Side-chain changes in a minibinder against CsoR

The starting design is a 93-residue minibinder that lays two helices against a largely helical surface of the bacterial copper-sensing transcriptional repressor CsoR.

Target sequence: MHITYKNNLLHRMKIARGHFDKVIRMVEADEYCLDVTQQTYAIQNALKKIDEVILEHHLKTCVKEAIISDKQVDEKVKEILEVFKRK

Starting binder sequence: SKAKERELRAVEILIDAAIYIANDIVERAEKEKESASEEEIEKIKRKSIRDLNKAFNFFMYLAARMKFPRVRRFFKRNLRRARRKAIRAVRAL

Here is the predicted structure of the unmutated complex.
């Protein structure tokens, strides 16, 4: 699971980096601004997915262990609620 | 709204995690049963139900703290369904 998780996460990160490289080239080529913002919107969605992958892994590993062992449960609740806190 | 949509996405991840943890508990019980006596099977069932209750209590506590009522109800409904399925599976061991 750790290797599959890490590979999936790195794969998503590398794709997002490639998207950002493309956006840089679009700006360098003076492409239309709204086409650029469409691409940056896509990058935002890719980053949100990366965050979800990280959270899912944390829940299935560290939080699961805390729940079953009945240790640090309150700390894990706080962590999760803070992740959903609005900025 | 953007905030409600974000909370719903978070809840979907939490539901999947709860189901994953419940399935892990049931699968471990099924494996332990393979080499267990009749008396040991009952002990395995009791421990598994206790662990399931701990897991679902954790997620129900989170559900009560969701901001949007429809999201909160959706979360609780899915948790109750998942718990019923898992408890039934353990009792059938």
């Amino acid at each position: 699971m750790h290797i599959t998780y890490k590979n999936n996460l790195l794969h998503r990160m590398k794709i997002a980096r490639g998207h950002f490289d493309k956006v840089i080239r679009m700006v360098e080529a003076d492409e239309y601004c709204l086409d650029v913002t469409q691409q940056t919107y896509a990058i935002q969605n890719a980053l949100k997915k990366i965050d979800e992958v990280i959270l899912e892994h944390h829940l299935k590993t560290c939080v699961k262990e805390a729940i079953i062992s009945d240790k640090q449960v309150d700390e894990k609740v706080k962590e999760i609620l803070e992740v959903f806190k609005r900025k | 709204s953007k905030a409600k949509e974000r909370e719903l996405r978070a809840v979907e991840i939490l539901i999947d995690a709860a189901i994953y943890i419940a399935n892990d508990i049931v699968e471990r019980a099924e494996k332990e049963k393979e080499s267990a006596s009749e008396e040991e099977i009952e002990k395995i069932k009791r421990k598994s139900i206790r662990d399931l209750n701990k897991a679902f209590n954790f997620f129900m506590y989170l559900a009560a703290r969701m901001k949007f009522p429809r999201v909160r109800r959706f979360f609780k409904r899915n948790l109750r369904r998942a718990r019923r399925k898992a408890i039934r599976a353990v009792r059938a061991l």

All structures and binding effects here come from computation, not measurement. On the binder's first helix, Ala10, Ile13, Leu14 and Ala17 cover the patch around target Leu55, Leu59 and Phe84, flanked by salt bridges from binder Arg9 to target Glu52 and from binder Asp24 to target Lys64. On the second, Phe58, Tyr61, Leu62 and Arg65 follow a mostly hydrophobic strip from target Val63 to Leu81. Each mutant is built on and compared with the reference, meaning the best design so far.

The first mutant changes Ala10 to Trp and Ala17 to Ile, and its predicted affinity is compromised. Trp10 reaches beyond target Phe84 to Leu55 and Lys87, while Ile17 touches target Glu56 as well as Leu59. But the binder shifts and its Asp24 loses the bridge to target Lys64. The added bulk may not fit, though I cannot blame either change alone.

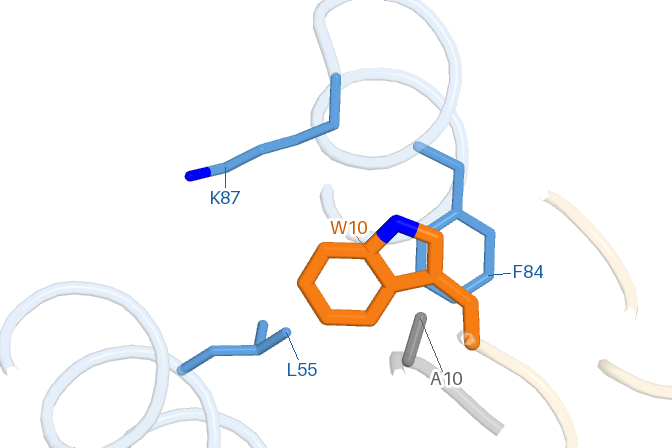
Ala10 to Trp, with the old side chain gray, the new one orange, and target Leu55, Phe84 and Lys87 blue. Only one of the repeated predictions is pictured each time, with dashes for its possible hydrogen bonds; the text goes by what most predictions agree on, which may be fewer bonds.

Changing Ile13 to Glu probably leaves the binder holding on far less tightly, according to the prediction. Ile13 rests against target Glu52, Leu55 and Glu56, and with glutamate the binder cannot be placed reliably. Putting an acid beside two others likely trades packing for repulsion.

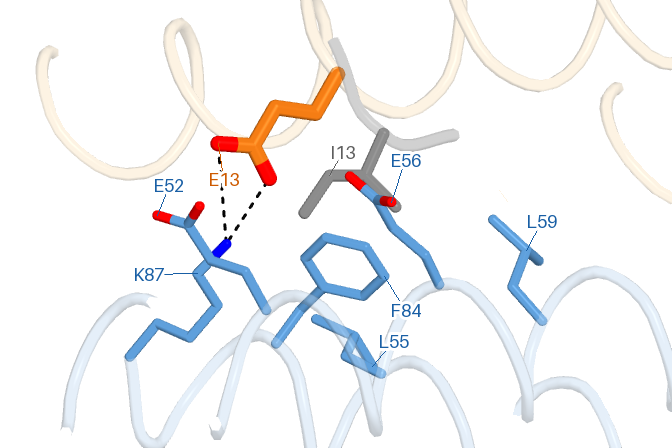
Ile13 to Glu, with target residues including Glu52, Leu55 and Glu56.

The way I read the prediction, Tyr61 to Arg is a gain for binding. Tyrosine lies against target Val77; arginine keeps that contact and adds a salt bridge to target Asp74, plausibly the source of the gain. A close approach between like charges, binder Arg28 and target Lys64, also disappears. This becomes the reference.

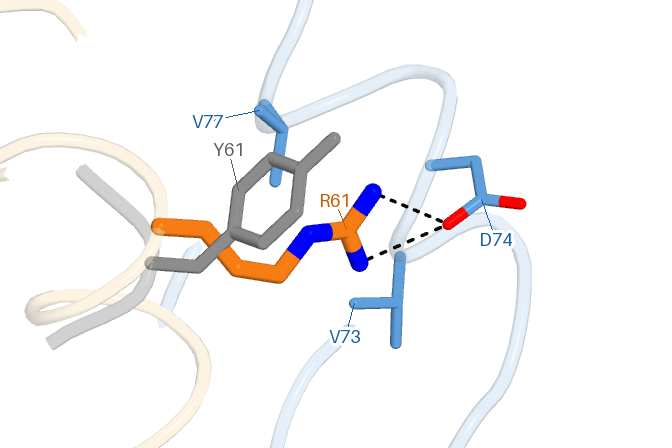
Tyr61 to Arg, beside target Val73, Asp74 and Val77.

Taking that Arg61 to Trp seems to hurt predicted binding badly. No dependable arrangement of the complex emerges. Tryptophan cannot form the salt bridge to target Asp74, but neither could tyrosine, so I suspect the larger ring also fits poorly beside target Val77. Arg61 stays.

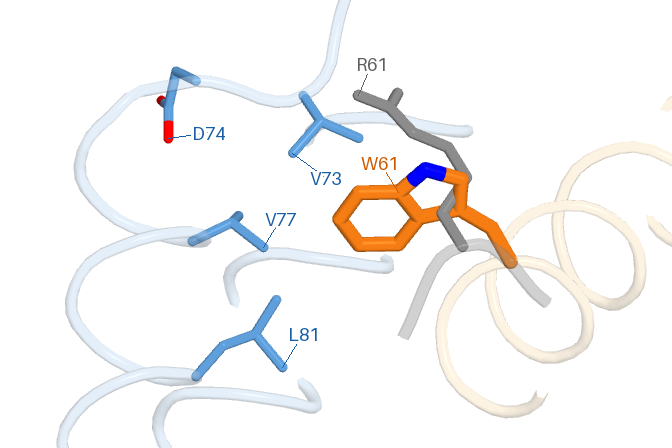
Arg61 to Trp, with target Val73, Asp74, Val77 and Leu81.

Relative to the reference, Ala10 to Met makes the computed interaction stronger. Alanine reaches only target Phe84, whereas methionine also meets Leu55, and binder Ile13 settles against target Glu56. A flexible chain may fill this space more easily than the rigid tryptophan, although that came paired with another change. Met10 joins Arg61 in the reference.

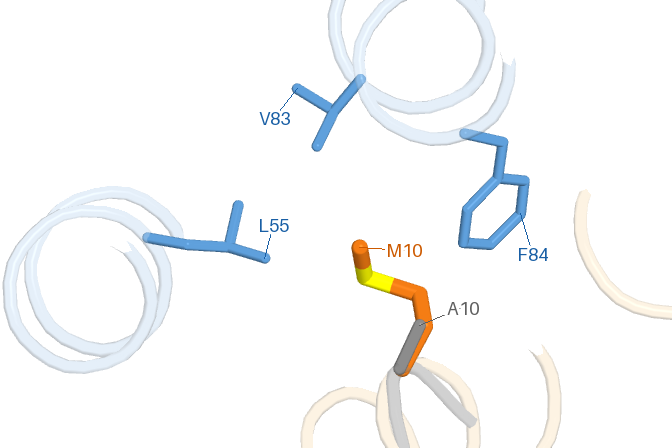
Ala10 to Met, near target Leu55, Val83 and Phe84.

Engineered into the second helix, Lys54 to Arg preserves predicted binding at about the same level. Lysine already leans on target Asp70, and arginine adds a salt bridge there. One cation replacing another at the rim may simply be worth little. The reference keeps Lys54.

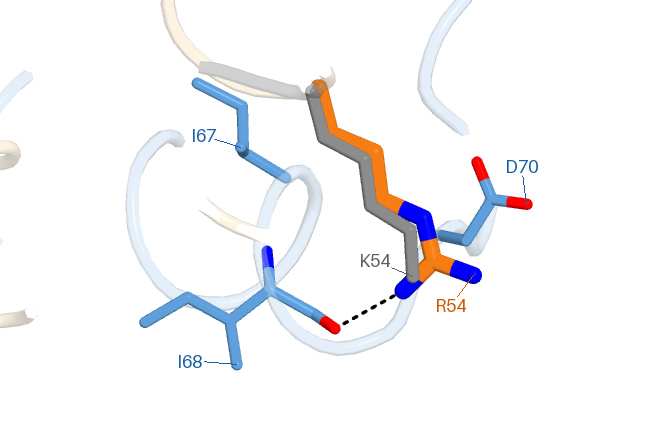
Lys54 to Arg, with target Ile67, Ile68 and Asp70.

For Ile21 to Leu, on the first helix, expected affinity is severely compromised. Leucine keeps the contact with target Lys64 and adds Val63. Small gains appear elsewhere, while binder Arg6 lets go of target Lys87 and binder Leu62 leaves target Val77. The different branching may disturb how the helices sit, but these contacts do not explain so large a drop.

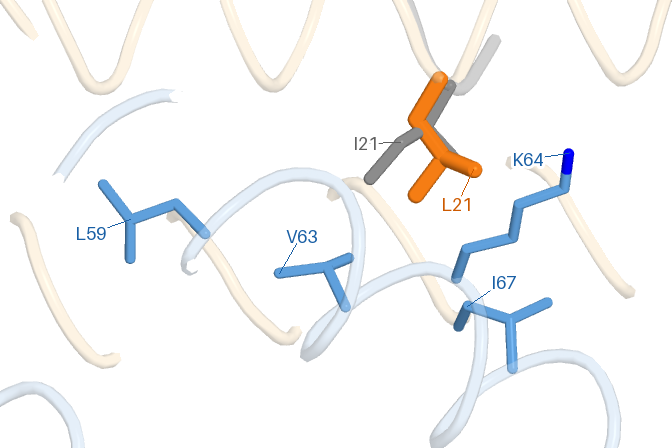
Ile21 to Leu, beside target Leu59, Val63, Lys64 and Ile67.

Phe58 to Asp probably leaves the binder much less tightly bound, as modelled. The ring lies among target Val63, Ile67, Val73, Lys76 and Val77, and the mutant finds no convincing placement. Aspartate would vacate much of that greasy space and put a charge where it is costly to bury.

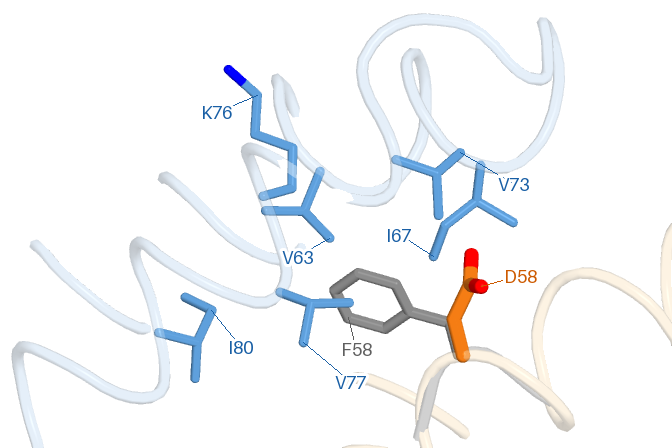
Phe58 to Asp, laid onto the reference pose, with target Val63, Ile67, Val73, Lys76, Val77 and Ile80.

As I see it, Ala17 to Asp together with Phe58 to Val is a large loss for predicted binding. Again the binder's position is uncertain. Aspartate would bring a charge to where alanine meets target Leu59, and valine, though hydrophobic, would cover less of the target than the ring does. Either or both could be responsible.

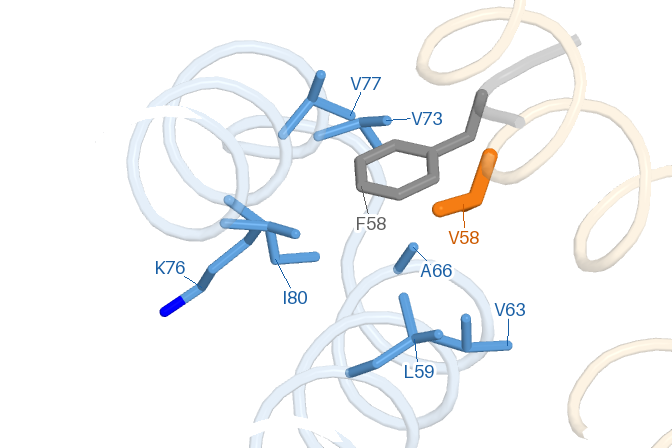
Phe58 to Val, with target residues including Val63, Val73, Val77 and Ile80.

Pairing Ala17 to Asn with Arg28 to Tyr seems to hurt binding in the prediction. Asn17 still touches target Leu59, setting a polar amide against hydrocarbon, while Tyr28 has no lasting contact where arginine grazed target Ile68. The binder shifts, gaining some packing through its Ile13 and Ile21 but losing some through Arg6 and Arg9. The two changes cannot be separated here.

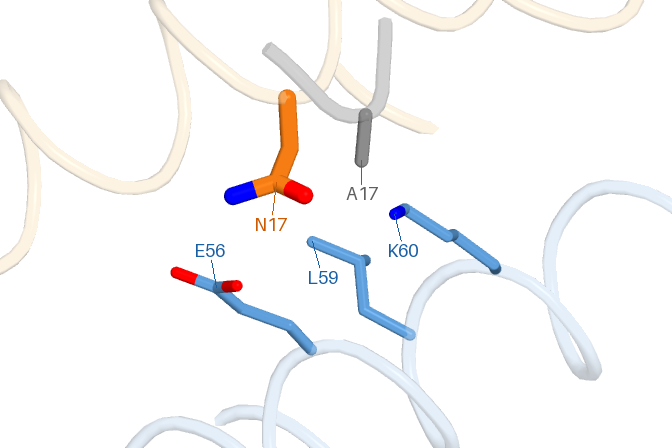
Ala17 to Asn, near target Glu56, Leu59 and Lys60.

Compared with the reference, Leu14 to Lys makes the modelled interaction far weaker. Lysine touches the same target residues, Leu59 and Phe84, but presumably pays for bringing a charge into that nonpolar patch. Contacts rearrange elsewhere too, and binder Asp24 loses its bridge to target Lys64.

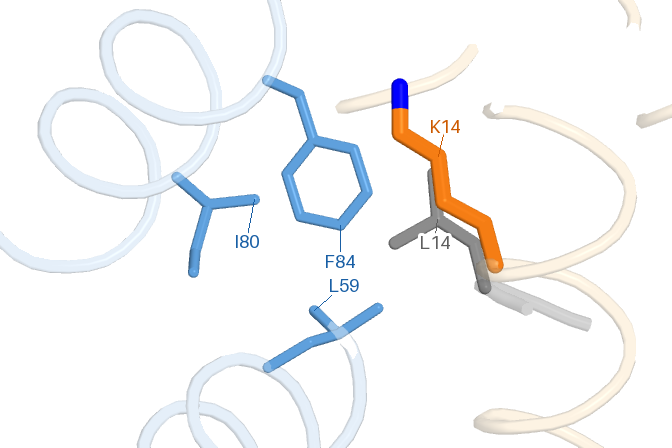
Leu14 to Lys, with target Leu59, Ile80 and Phe84.

Built into the reference, Arg6 to Asp leaves predicted binding about where it was. Arginine lies against the target's terminal Lys87 and hydrogen-bonds to its backbone, whereas aspartate only brushes target Lys48. A contact with a chain end, likely mobile, apparently counts for little. The change is not carried forward.

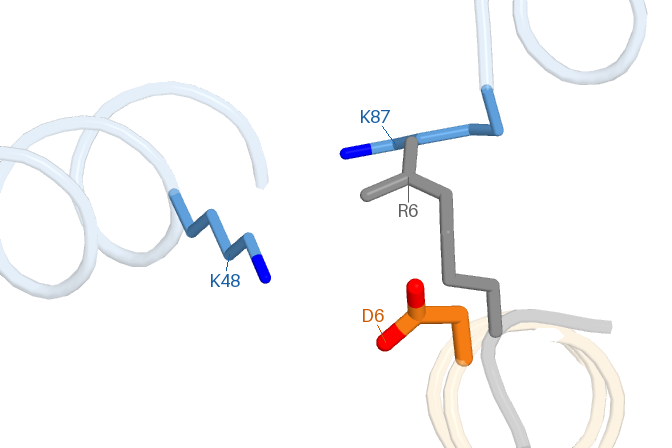
Arg6 to Asp, with target Lys48 and Lys87.

With Arg28 to Phe, computed affinity is heavily compromised. Arginine only skims target Ile68 and the ring finds no steady partner, yet the binder moves, with its Arg6 and Arg9 losing contacts much as in the Tyr28 double mutant. The charge may help orient the first helix, but the local contacts do not account for the result.

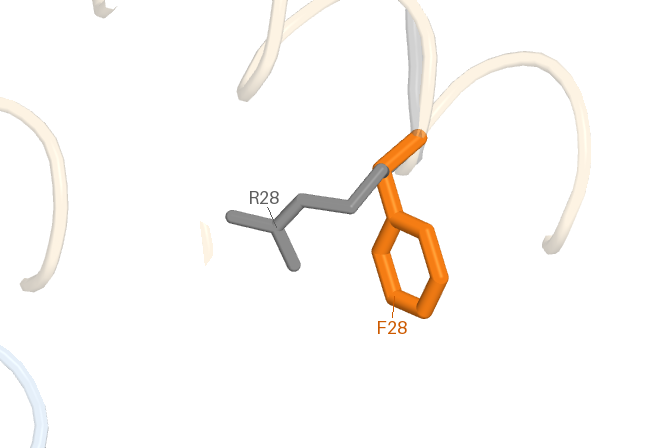
Arg28 to Phe, with the old binder laid onto the new pose and no target residue close enough to draw.

Leu62 to Thr is expected to leave the binder gripping far less tightly. Leucine spans target Val77, Ile80 and Leu81, while threonine reaches only Leu81, and binder Phe58 also slips off target Val73. The shorter, more polar side chain probably leaves the strip underpacked.

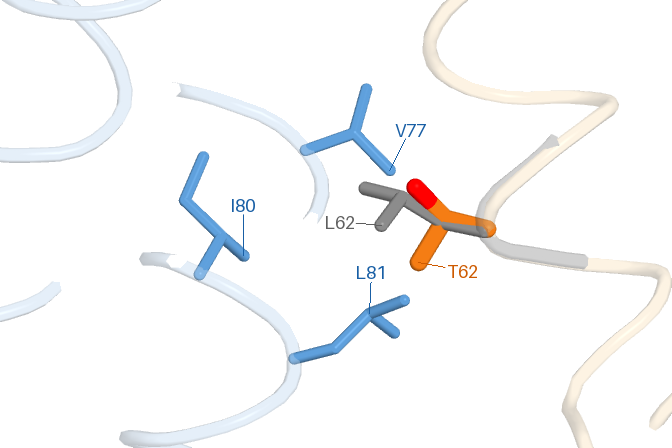
Leu62 to Thr, beside target Val77, Ile80 and Leu81.

To my eye, Leu62 to Arg is a large loss for computed binding. No trustworthy complex is obtained. Arginine has the length that threonine lacks, but would carry a charge in among target Val77, Ile80 and Leu81. Together, the two mutants suggest that this position needs both reach and hydrophobicity.

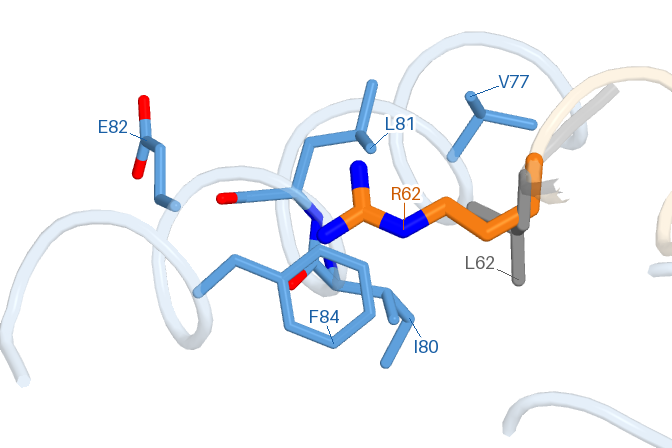
Leu62 to Arg, laid onto the reference pose, with target residues including Val77, Ile80 and Leu81.

Combining Asp51 to Ile with Lys54 to Arg seems to help predicted binding. Ile51 packs against target Ile68, which aspartate hardly reached. Arg54 bridges to target Asp70, and now also lies against target Ile67 and hydrogen-bonds to its backbone. Binder Arg28 gains a salt bridge to target Glu65 and packing against Ile68, though binder Arg6 and Leu62 lose some contact. Since Arg54 alone made little difference, I infer that Ile51 matters, by itself or by helping the arginine settle. Both are kept.

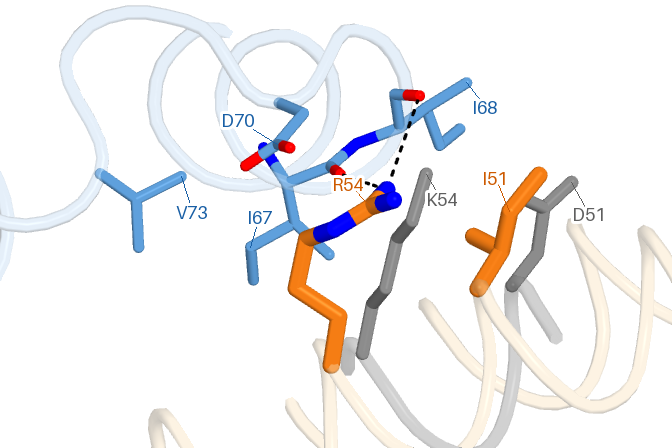
Asp51 to Ile and Lys54 to Arg, with target Ile67, Ile68, Asp70 and Val73.

That mutant is the best overall. It carries Ala10 to Met, Asp51 to Ile, Lys54 to Arg and Tyr61 to Arg, and is predicted to bind far better than the start.

Final binder sequence: SKAKERELRMVEILIDAAIYIANDIVERAEKEKESASEEEIEKIKRKSIRILNRAFNFFMRLAARMKFPRVRRFFKRNLRRARRKAIRAVRAL

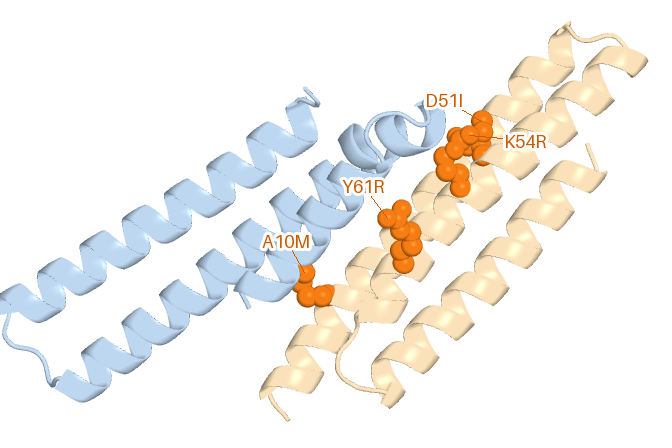
The final complex, with the target pale blue, the binder pale orange and side chains that differ from the start as orange spheres.

For this target, the predictions favor a well-fitted hydrophobic center with complementary charges around it. On the binder's first helix, that means flexible Met10 against target Leu55 and Phe84, nonpolar Ile13 and Leu14, and isoleucine over leucine at 21. Small Ala17 looks safest, though it was only changed in pairs. On the second helix, they favor aromatic Phe58 and aliphatic Leu62 over the target's valines, isoleucines and Leu81, with binder Ile51 extending the packing to target Ile68.

Around the rim, they favor binder Arg61 facing target Asp74, binder Arg54 facing target Asp70 when accompanied by Ile51, and keeping binder Arg28, while position 6 tolerates a charge reversal. What they disfavor is charge in the binder's hydrophobic center at 13, 14, 58 or 62, a short polar residue at 62, and aromatic rings in place of the arginines at 28 and 61.